Scientist: The target is a predicted ester cyclase from Halobacteria: MIIPENERLVRDFVADVLNDKRYDAITEYCHEDVVMHRPGDVDEVGLDAYIEHYRHLHRAFPDFHATIEDALADGDRVGLRLALTGTHEGELLGRAPTGTSVSFSAQIIYRLSDGRIAEEWHESDRLGLLRQLSAL

The starting nanobody, numbered sequentially, is: QVQLQESGGGLVQAGGSLRLSCVASGRGFHLDLVVWFRQAPGKERKFVAAIEVGNSVLAESVKGRFTISRDNAKNTVHLQMNSLKPEDTAVYYCHSDPFGSGRNYWGKGTQVTVSS

Here is the predicted structure of the unmutated complex.
Amino acid sequence: MIIPENERLVRDFVADVLNDKRYDAITEYCHEDVVMHRPGDVDEVGLDAYIEHYRHLHRAFPDFHATIEDALADGDRVGLRLALTGTHEGELLGRAPTGTSVSFSAQIIYRLSDGRIAEEWHESDRLGLLRQLSAL
Amino acid sequence: QVQLQESGGGLVQAGGSLRLSCVASGRGFHLDLVVWFRQAPGKERKFVAAIEVGNSVLAESVKGRFTISRDNAKNTVHLQMNSLKPEDTAVYYCHSDPFGSGRNYWGKGTQVTVSS
Repeated sequence: MIIPENERLVRDFVADVLNDKRYDAITEYCHEDVVMHRPGDVDEVGLDAYIEHYRHLHRAFPDFHATIEDALADGDRVGLRLALTGTHEGELLGRAPTGTSVSFSAQIIYRLSDGRIAEEWHESDRLGLLRQLSAL
Repeated sequence: QVQLQESGGGLVQAGGSLRLSCVASGRGFHLDLVVWFRQAPGKERKFVAAIEVGNSVLAESVKGRFTISRDNAKNTVHLQMNSLKPEDTAVYYCHSDPFGSGRNYWGKGTQVTVSS
């Protein structure tokens, strides 16, 4: 089976960055002006913001793991449905570490340009995550 | 640039009510996920309530007494606190951190004091 090149690139990005925590690889996968979109918040632009996003995530969950449940590619877009797991060992969403093992979902759309990630739109189940962290 | 500000705290007798507000300001910033925390002297900060666009969660200790709501037109979240008890005495903080951004927005807090 042939996987579209943009989908393969995004799958490799997930493996190298989200799961293997290779922050130096972000400069290889992403445009210098990469944009992260968040509903209701100011867009973040640039490699430093993108790197800090993952550093923050991995400090909160040192054993973070993302599993790709679905992947779809069409033109310059790749969509992922992710299952995320981790143990809460650093500050996240205003909470000090709780030691709780969590599982939550995310969906991300990437736009690629010239073989690099140019933009992402992500949604995740942050309220469900807070509910898990706040049980007792 | 972005600021959160709490208001509505004060001194109230047990059984009374207070309504806290968290207002966000800053160009292009709109409240998304807002979390209320409270911190009593010498204690760790504790979760009280959270709200996003369509859903909310309350801590077990405040269910039935507190409600949380949002007014998107004013970029404001409210915490309605009814049937207040002395153990609700704390500084109340609102917080927002867009997931995965690493940015933490905190207000300076508003004091709530419940006398017996």

Colleague: Every structure and outcome here comes from computation, not from an assay.

Scientist: Binder Pro98 touches target Arg38 and Asp41, while Ser101, also in CDR3, makes little contact. Might P98D+S101M be expected to bind more poorly?

Colleague: No; it is predicted to bind better and becomes the parent. Asp98 forms a salt bridge with target Arg38, and Met101 rests against target Met36, Arg38, Glu44, Ala49 and His53. Either swap could explain the gain.

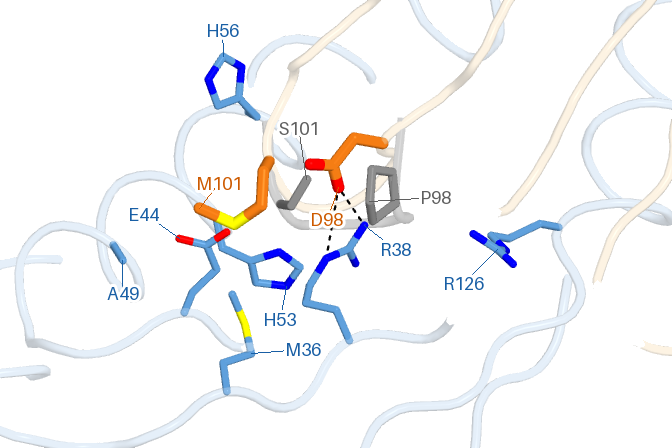
P98D+S101M near target Arg38, Glu44 and His53, with old side chains gray, new ones orange and target residues blue. The close-ups each come from a single predicted structure, whose polar contacts are dashed; only those that persist from model to model count as bonds in the text.

Scientist: The binder's CDR2 Glu52 pairs with target Arg126, and its Phe99 nestles among target Leu57, Leu92, Phe104, Arg126 and Leu129. Does E52D+F99L weaken predicted binding?

Colleague: Yes, greatly. Asp52 loses the salt bridge, and Leu99 leaves most of that hydrophobic pocket. Both losses may contribute.

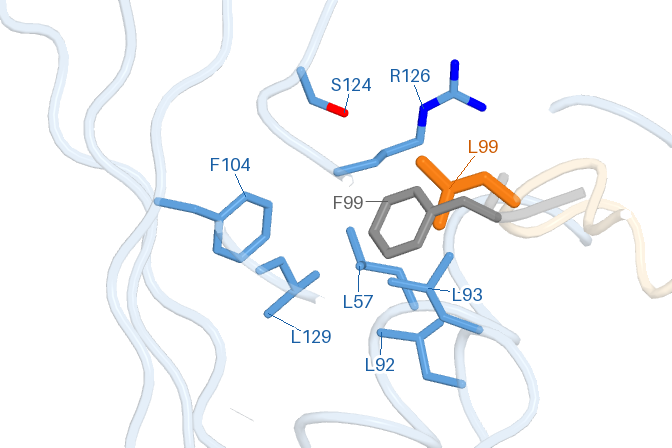
F99L near target Leu57, Leu92 and Phe104.

Scientist: Binder His95 lies against target Leu93 and Gly94. Would H95Y+F99R, also replacing that phenylalanine, bind better or worse than the parent?

Colleague: Worse, by prediction. Tyr95 keeps those contacts. Arg99 pairs with target Glu123 but sits near positive Arg126, so repulsion and lost packing probably outweigh the new bridge.

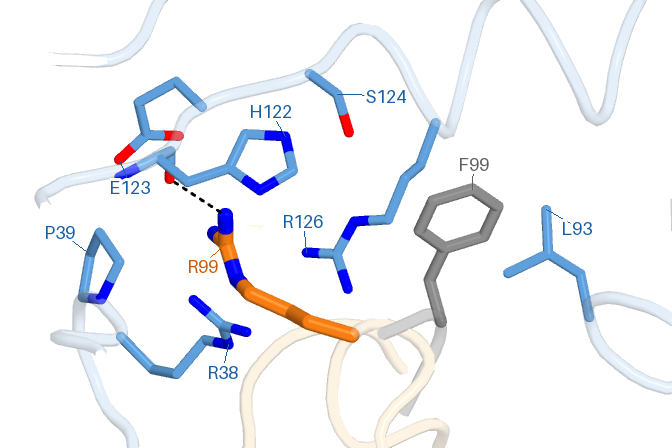
F99R near target Glu123 and Arg126.

Scientist: Binder Arg103, in CDR3, pairs with target Glu44. Does E52D+R103N compromise predicted binding?

Colleague: Yes, it does. Asn103 only grazes Glu44, and Asp52 again misses target Arg126. Either broken salt bridge could be responsible.

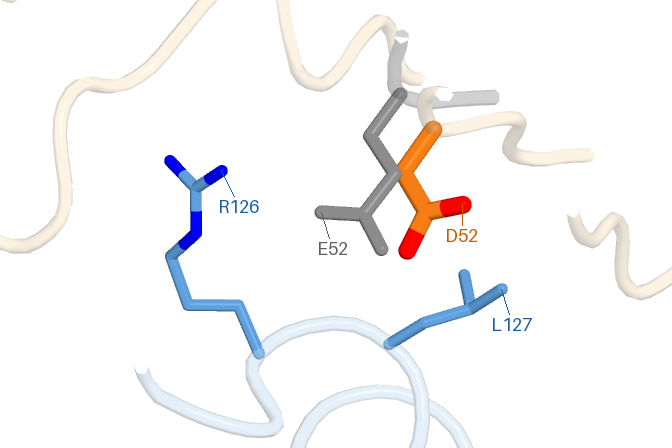
E52D near target Arg126 and Leu127.

Scientist: Might R103E alone, changing target Glu44's partner, be expected to bind more poorly?

Colleague: Yes, poorer binding is expected. Glu103 finds no lasting contact, presumably because one acid now faces another.

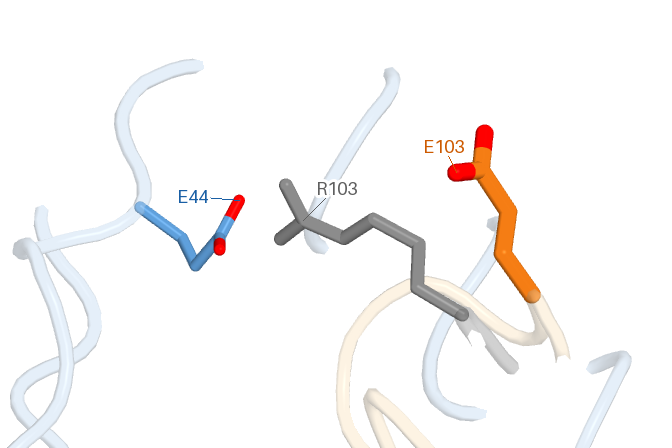
R103E with target Glu44.

Scientist: Does F99D, replacing the binder's ring in the pocket, weaken predicted binding?

Colleague: Yes. Asp99 hydrogen-bonds to target His122 and touches Arg126, but leaves the target's leucines and Phe104. A small charged group apparently cannot replace that nonpolar packing.

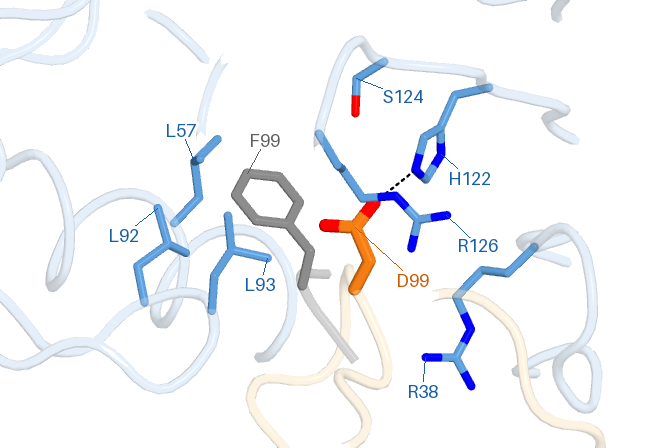
F99D near target Leu92, His122 and Arg126.

Scientist: Binder Asp32, in CDR1, touches target Pro39 and pairs with Arg126. Would D32V+F99L bind better or worse?

Colleague: Much worse, by prediction. Val32 keeps Pro39 but cannot form the salt bridge, while Leu99 loses target Leu57 and Phe104. Their effects can't be separated here.

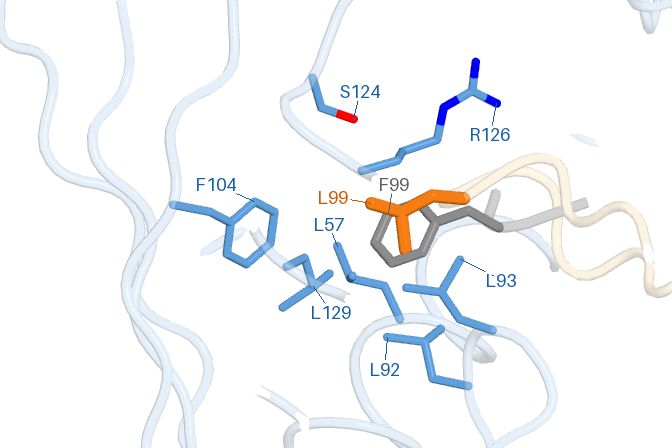
F99L near target Leu92, Phe104 and Leu129.

Scientist: Binder Asp97, in CDR3, touches target Leu93. Does D97E compromise predicted binding?

Colleague: Yes, it does. Yet the longer Glu97 touches target Leu92 and hydrogen-bonds to target His56 and the Leu93 and Gly94 backbone. The contacts don't explain this result.

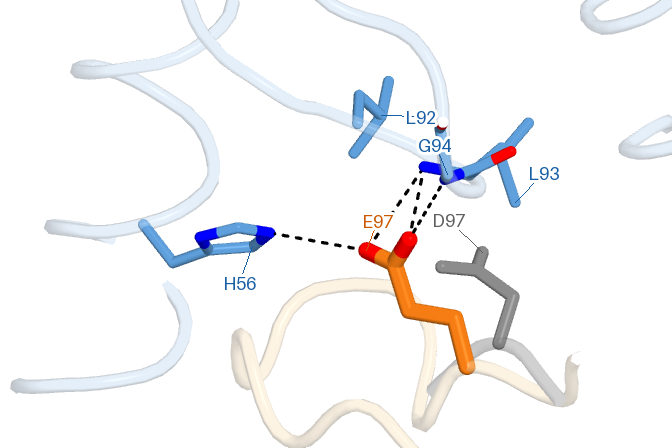
D97E near target His56, Leu93 and Gly94.

Scientist: Might F99M+R103K, changing the binder's pocket residue and its partner for target Glu44, be expected to bind more poorly?

Colleague: Yes, poorer binding is expected. Met99 misses target Leu57, Leu92 and Phe104, and Lys103 has no stable partner. Simply preserving hydrophobicity and charge seems insufficient.

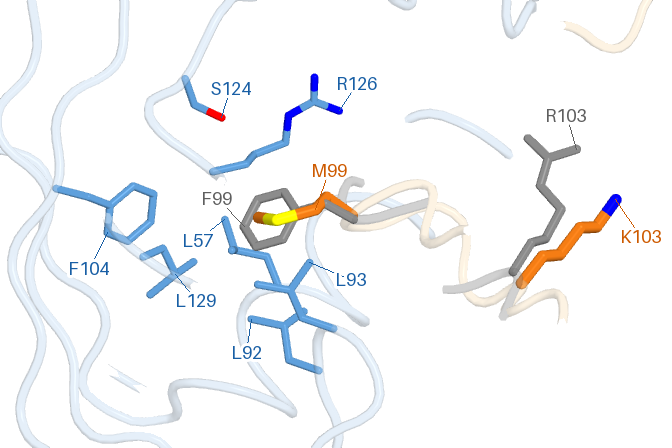
F99M+R103K, with target Leu92, Phe104 and Arg126.

Scientist: Binder Gly100 hydrogen-bonds through its backbone to target His53. Does G100Y weaken predicted binding?

Colleague: No, it strengthens it, and this variant becomes the parent. Tyr100 keeps that bond and settles against target Arg38, Pro39, His53, His122 and Arg126. The ring probably fills space that glycine leaves empty.

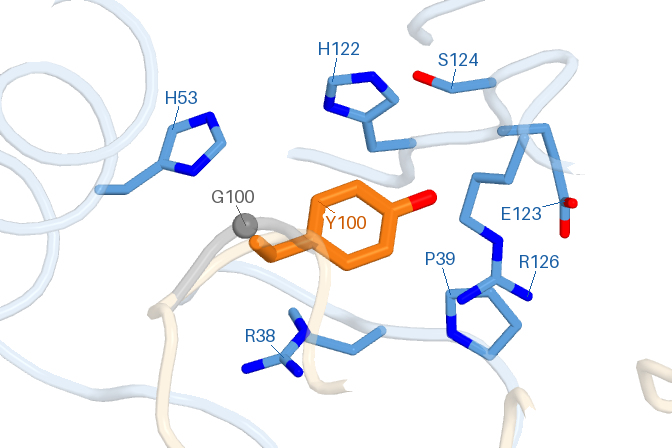
G100Y near target Arg38, His53 and His122.

Scientist: The binder's CDR2 Val57 touches target Leu127, and its Met101 lies along target Glu44, Ala49, Glu52 and His53. Would V57K+M101L bind better or worse?

Colleague: Far worse, by prediction. Lys57 only brushes Leu127, and Leu101 trades target Ala49 for Met36. Charge beside a nonpolar patch may hurt, as may branching in place of flexible methionine.

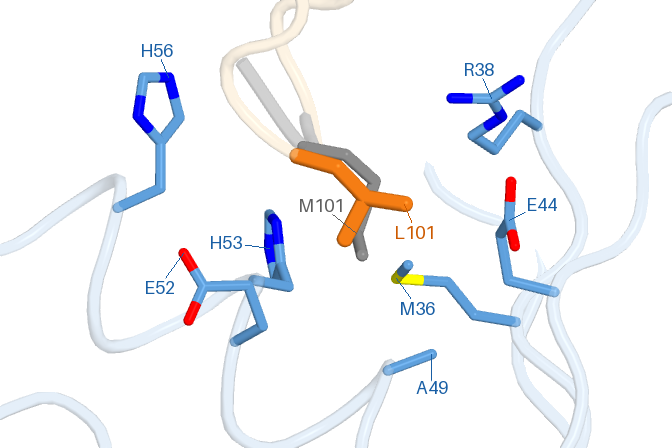
M101L near target Met36, Ala49 and His53.

Scientist: Binder Asp97 now hydrogen-bonds to the backbone of target Leu93 and Gly94. Does D97I compromise predicted binding?

Colleague: Yes, severely. Ile97 still touches Leu93, but its side chain cannot make those bonds, and some packing elsewhere disappears. This target loop seems to need a polar partner here.

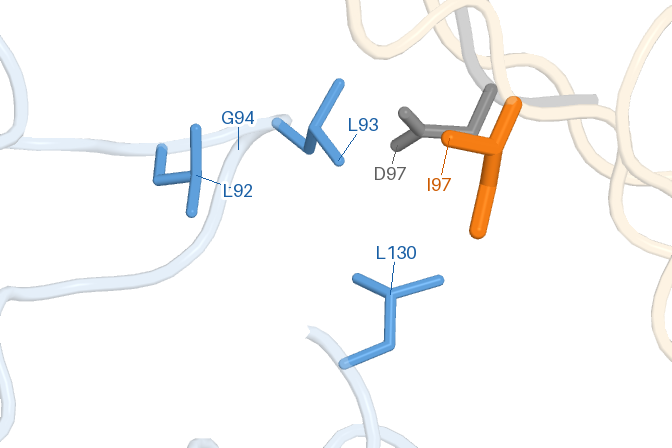
D97I near target Leu93 and Gly94.

Scientist: Binder Asp32 and Asp98 pair with target Arg126 and Arg38, respectively. Might D32M+D98L be expected to bind more poorly?

Colleague: Yes, much poorer binding is expected. Met32 touches target Pro39 and Gly40, and Leu98 touches target Val42, apparently poor compensation for the lost salt bridges.

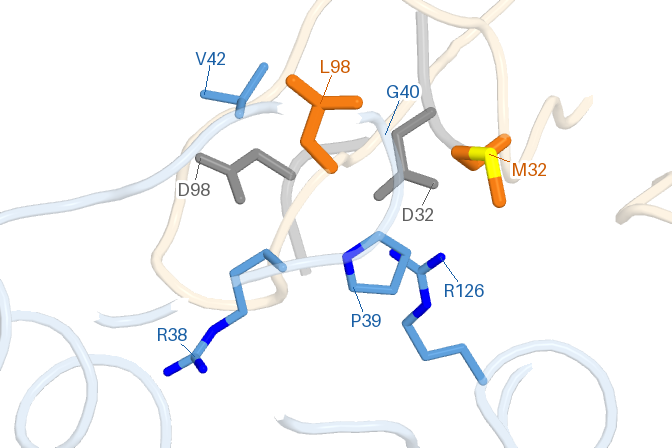
D32M+D98L near target Arg38, Val42 and Arg126.

Scientist: Binder Ala59 skims target Leu136, while binder Arg103 pairs with target Glu44, close to Arg38. Does A59R+R103W weaken predicted binding?

Colleague: Yes. Neither new residue holds a contact. Losing the Glu44 bridge is a plausible cause, consistent with the other Arg103 swaps.

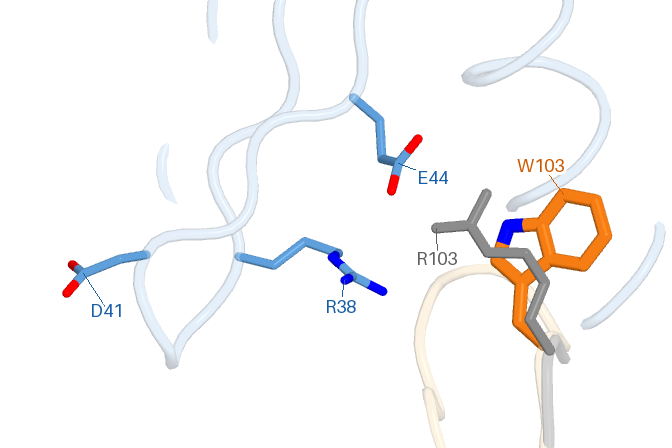
R103W with target Arg38, Asp41 and Glu44.

Scientist: Binder Asp32 and Leu33 both meet target Arg126. Would D32V+L33W bind better or worse?

Colleague: Much worse, by prediction. Trp33 spreads across target Leu93, Arg126, Leu127 and Leu130, but Val32 forfeits the salt bridge. That loss, or tryptophan's bulk, may outweigh the added packing.

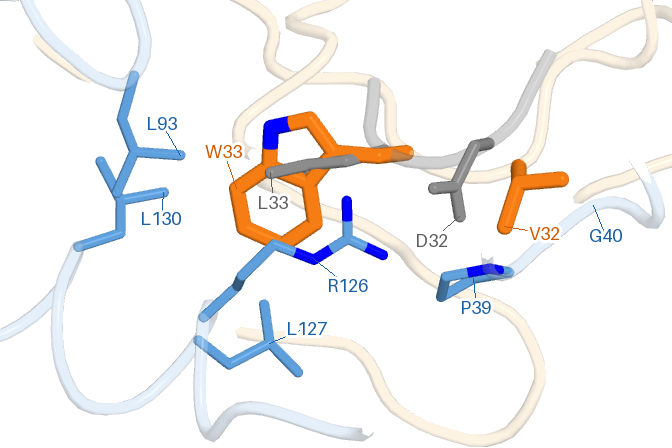
D32V+L33W near target Leu93, Arg126 and Leu130.

Scientist: Binder Leu31, in CDR1, has no consistent contact, and binder Val57 touches target Leu127. Does L31D+V57L compromise predicted binding?

Colleague: No, it improves it, and both swaps carry forward. Asp31 pairs with target Arg38, and its backbone hydrogen-bonds to target Arg126, while binder Asp32 switches from Arg126 to Arg38. Leu57 reaches target Leu130 and Arg131. Better charge pairing, better packing or both could account for it.

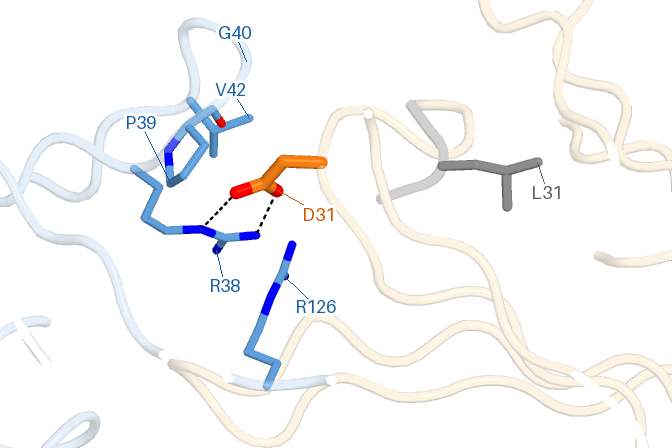
L31D near target Arg38, Pro39 and Arg126, with the old binder laid onto the new pose.

Scientist: Binder Asp32 now pairs with target Arg38, and binder Ser56 hardly reaches target Leu127. Might D32Y+S56R be expected to bind more poorly?

Colleague: Yes, poorer binding is expected. Tyr32 merely grazes target Pro39, and Arg56 adds little contact, so the lost salt bridge is the likelier cause.

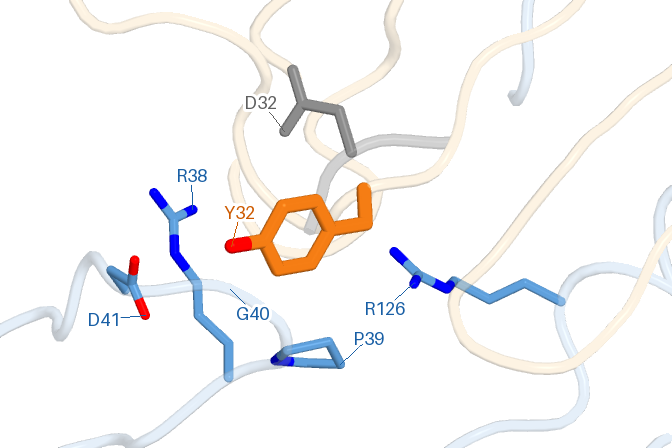
D32Y near target Arg38 and Pro39.

Scientist: Which design comes out best overall?

Colleague: The one carrying L31D+V57L+P98D+G100Y+S101M. It has a confidently modelled interface and is predicted to bind far better than the start: QVQLQESGGGLVQAGGSLRLSCVASGRGFHDDLVVWFRQAPGKERKFVAAIEVGNSLLAESVKGRFTISRDNAKNTVHLQMNSLKPEDTAVYYCHSDDFYMGRNYWGKGTQVTVSS

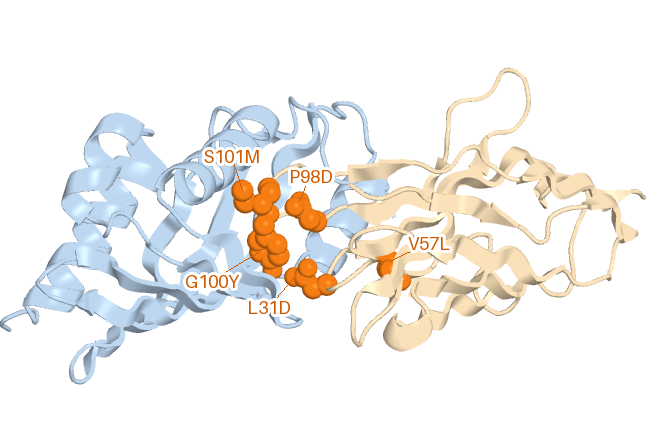
The final complex, with the target pale blue, the binder pale orange and side chains that differ from the start as orange spheres.

Scientist: What does this target want from a binder?

Colleague: The predictions favor acids facing its arginines: binder Asp31, Asp32 and Asp98 around target Arg38, and binder Glu52 against target Arg126. Target Glu44 is best matched by binder Arg103, whose salt bridge no tested replacement keeps.

They also favor large side chains in the binder's CDR3: aromatic Phe99 in the hydrophobic pocket, with Tyr100 and flexible Met101 beside target His53. Binder Asp97 supplies a short polar partner for the backbone at target Leu93, and nonpolar binder Leu57 suits the helix around target Leu130.

They argue against stripping those charges, shortening binder Glu52, replacing the Phe99 ring, or making Asp97 longer or nonpolar. The evidence is most direct at binder positions 97, 99, 100 and 103, where single swaps isolate the effect; the other preferences are inferred from paired swaps.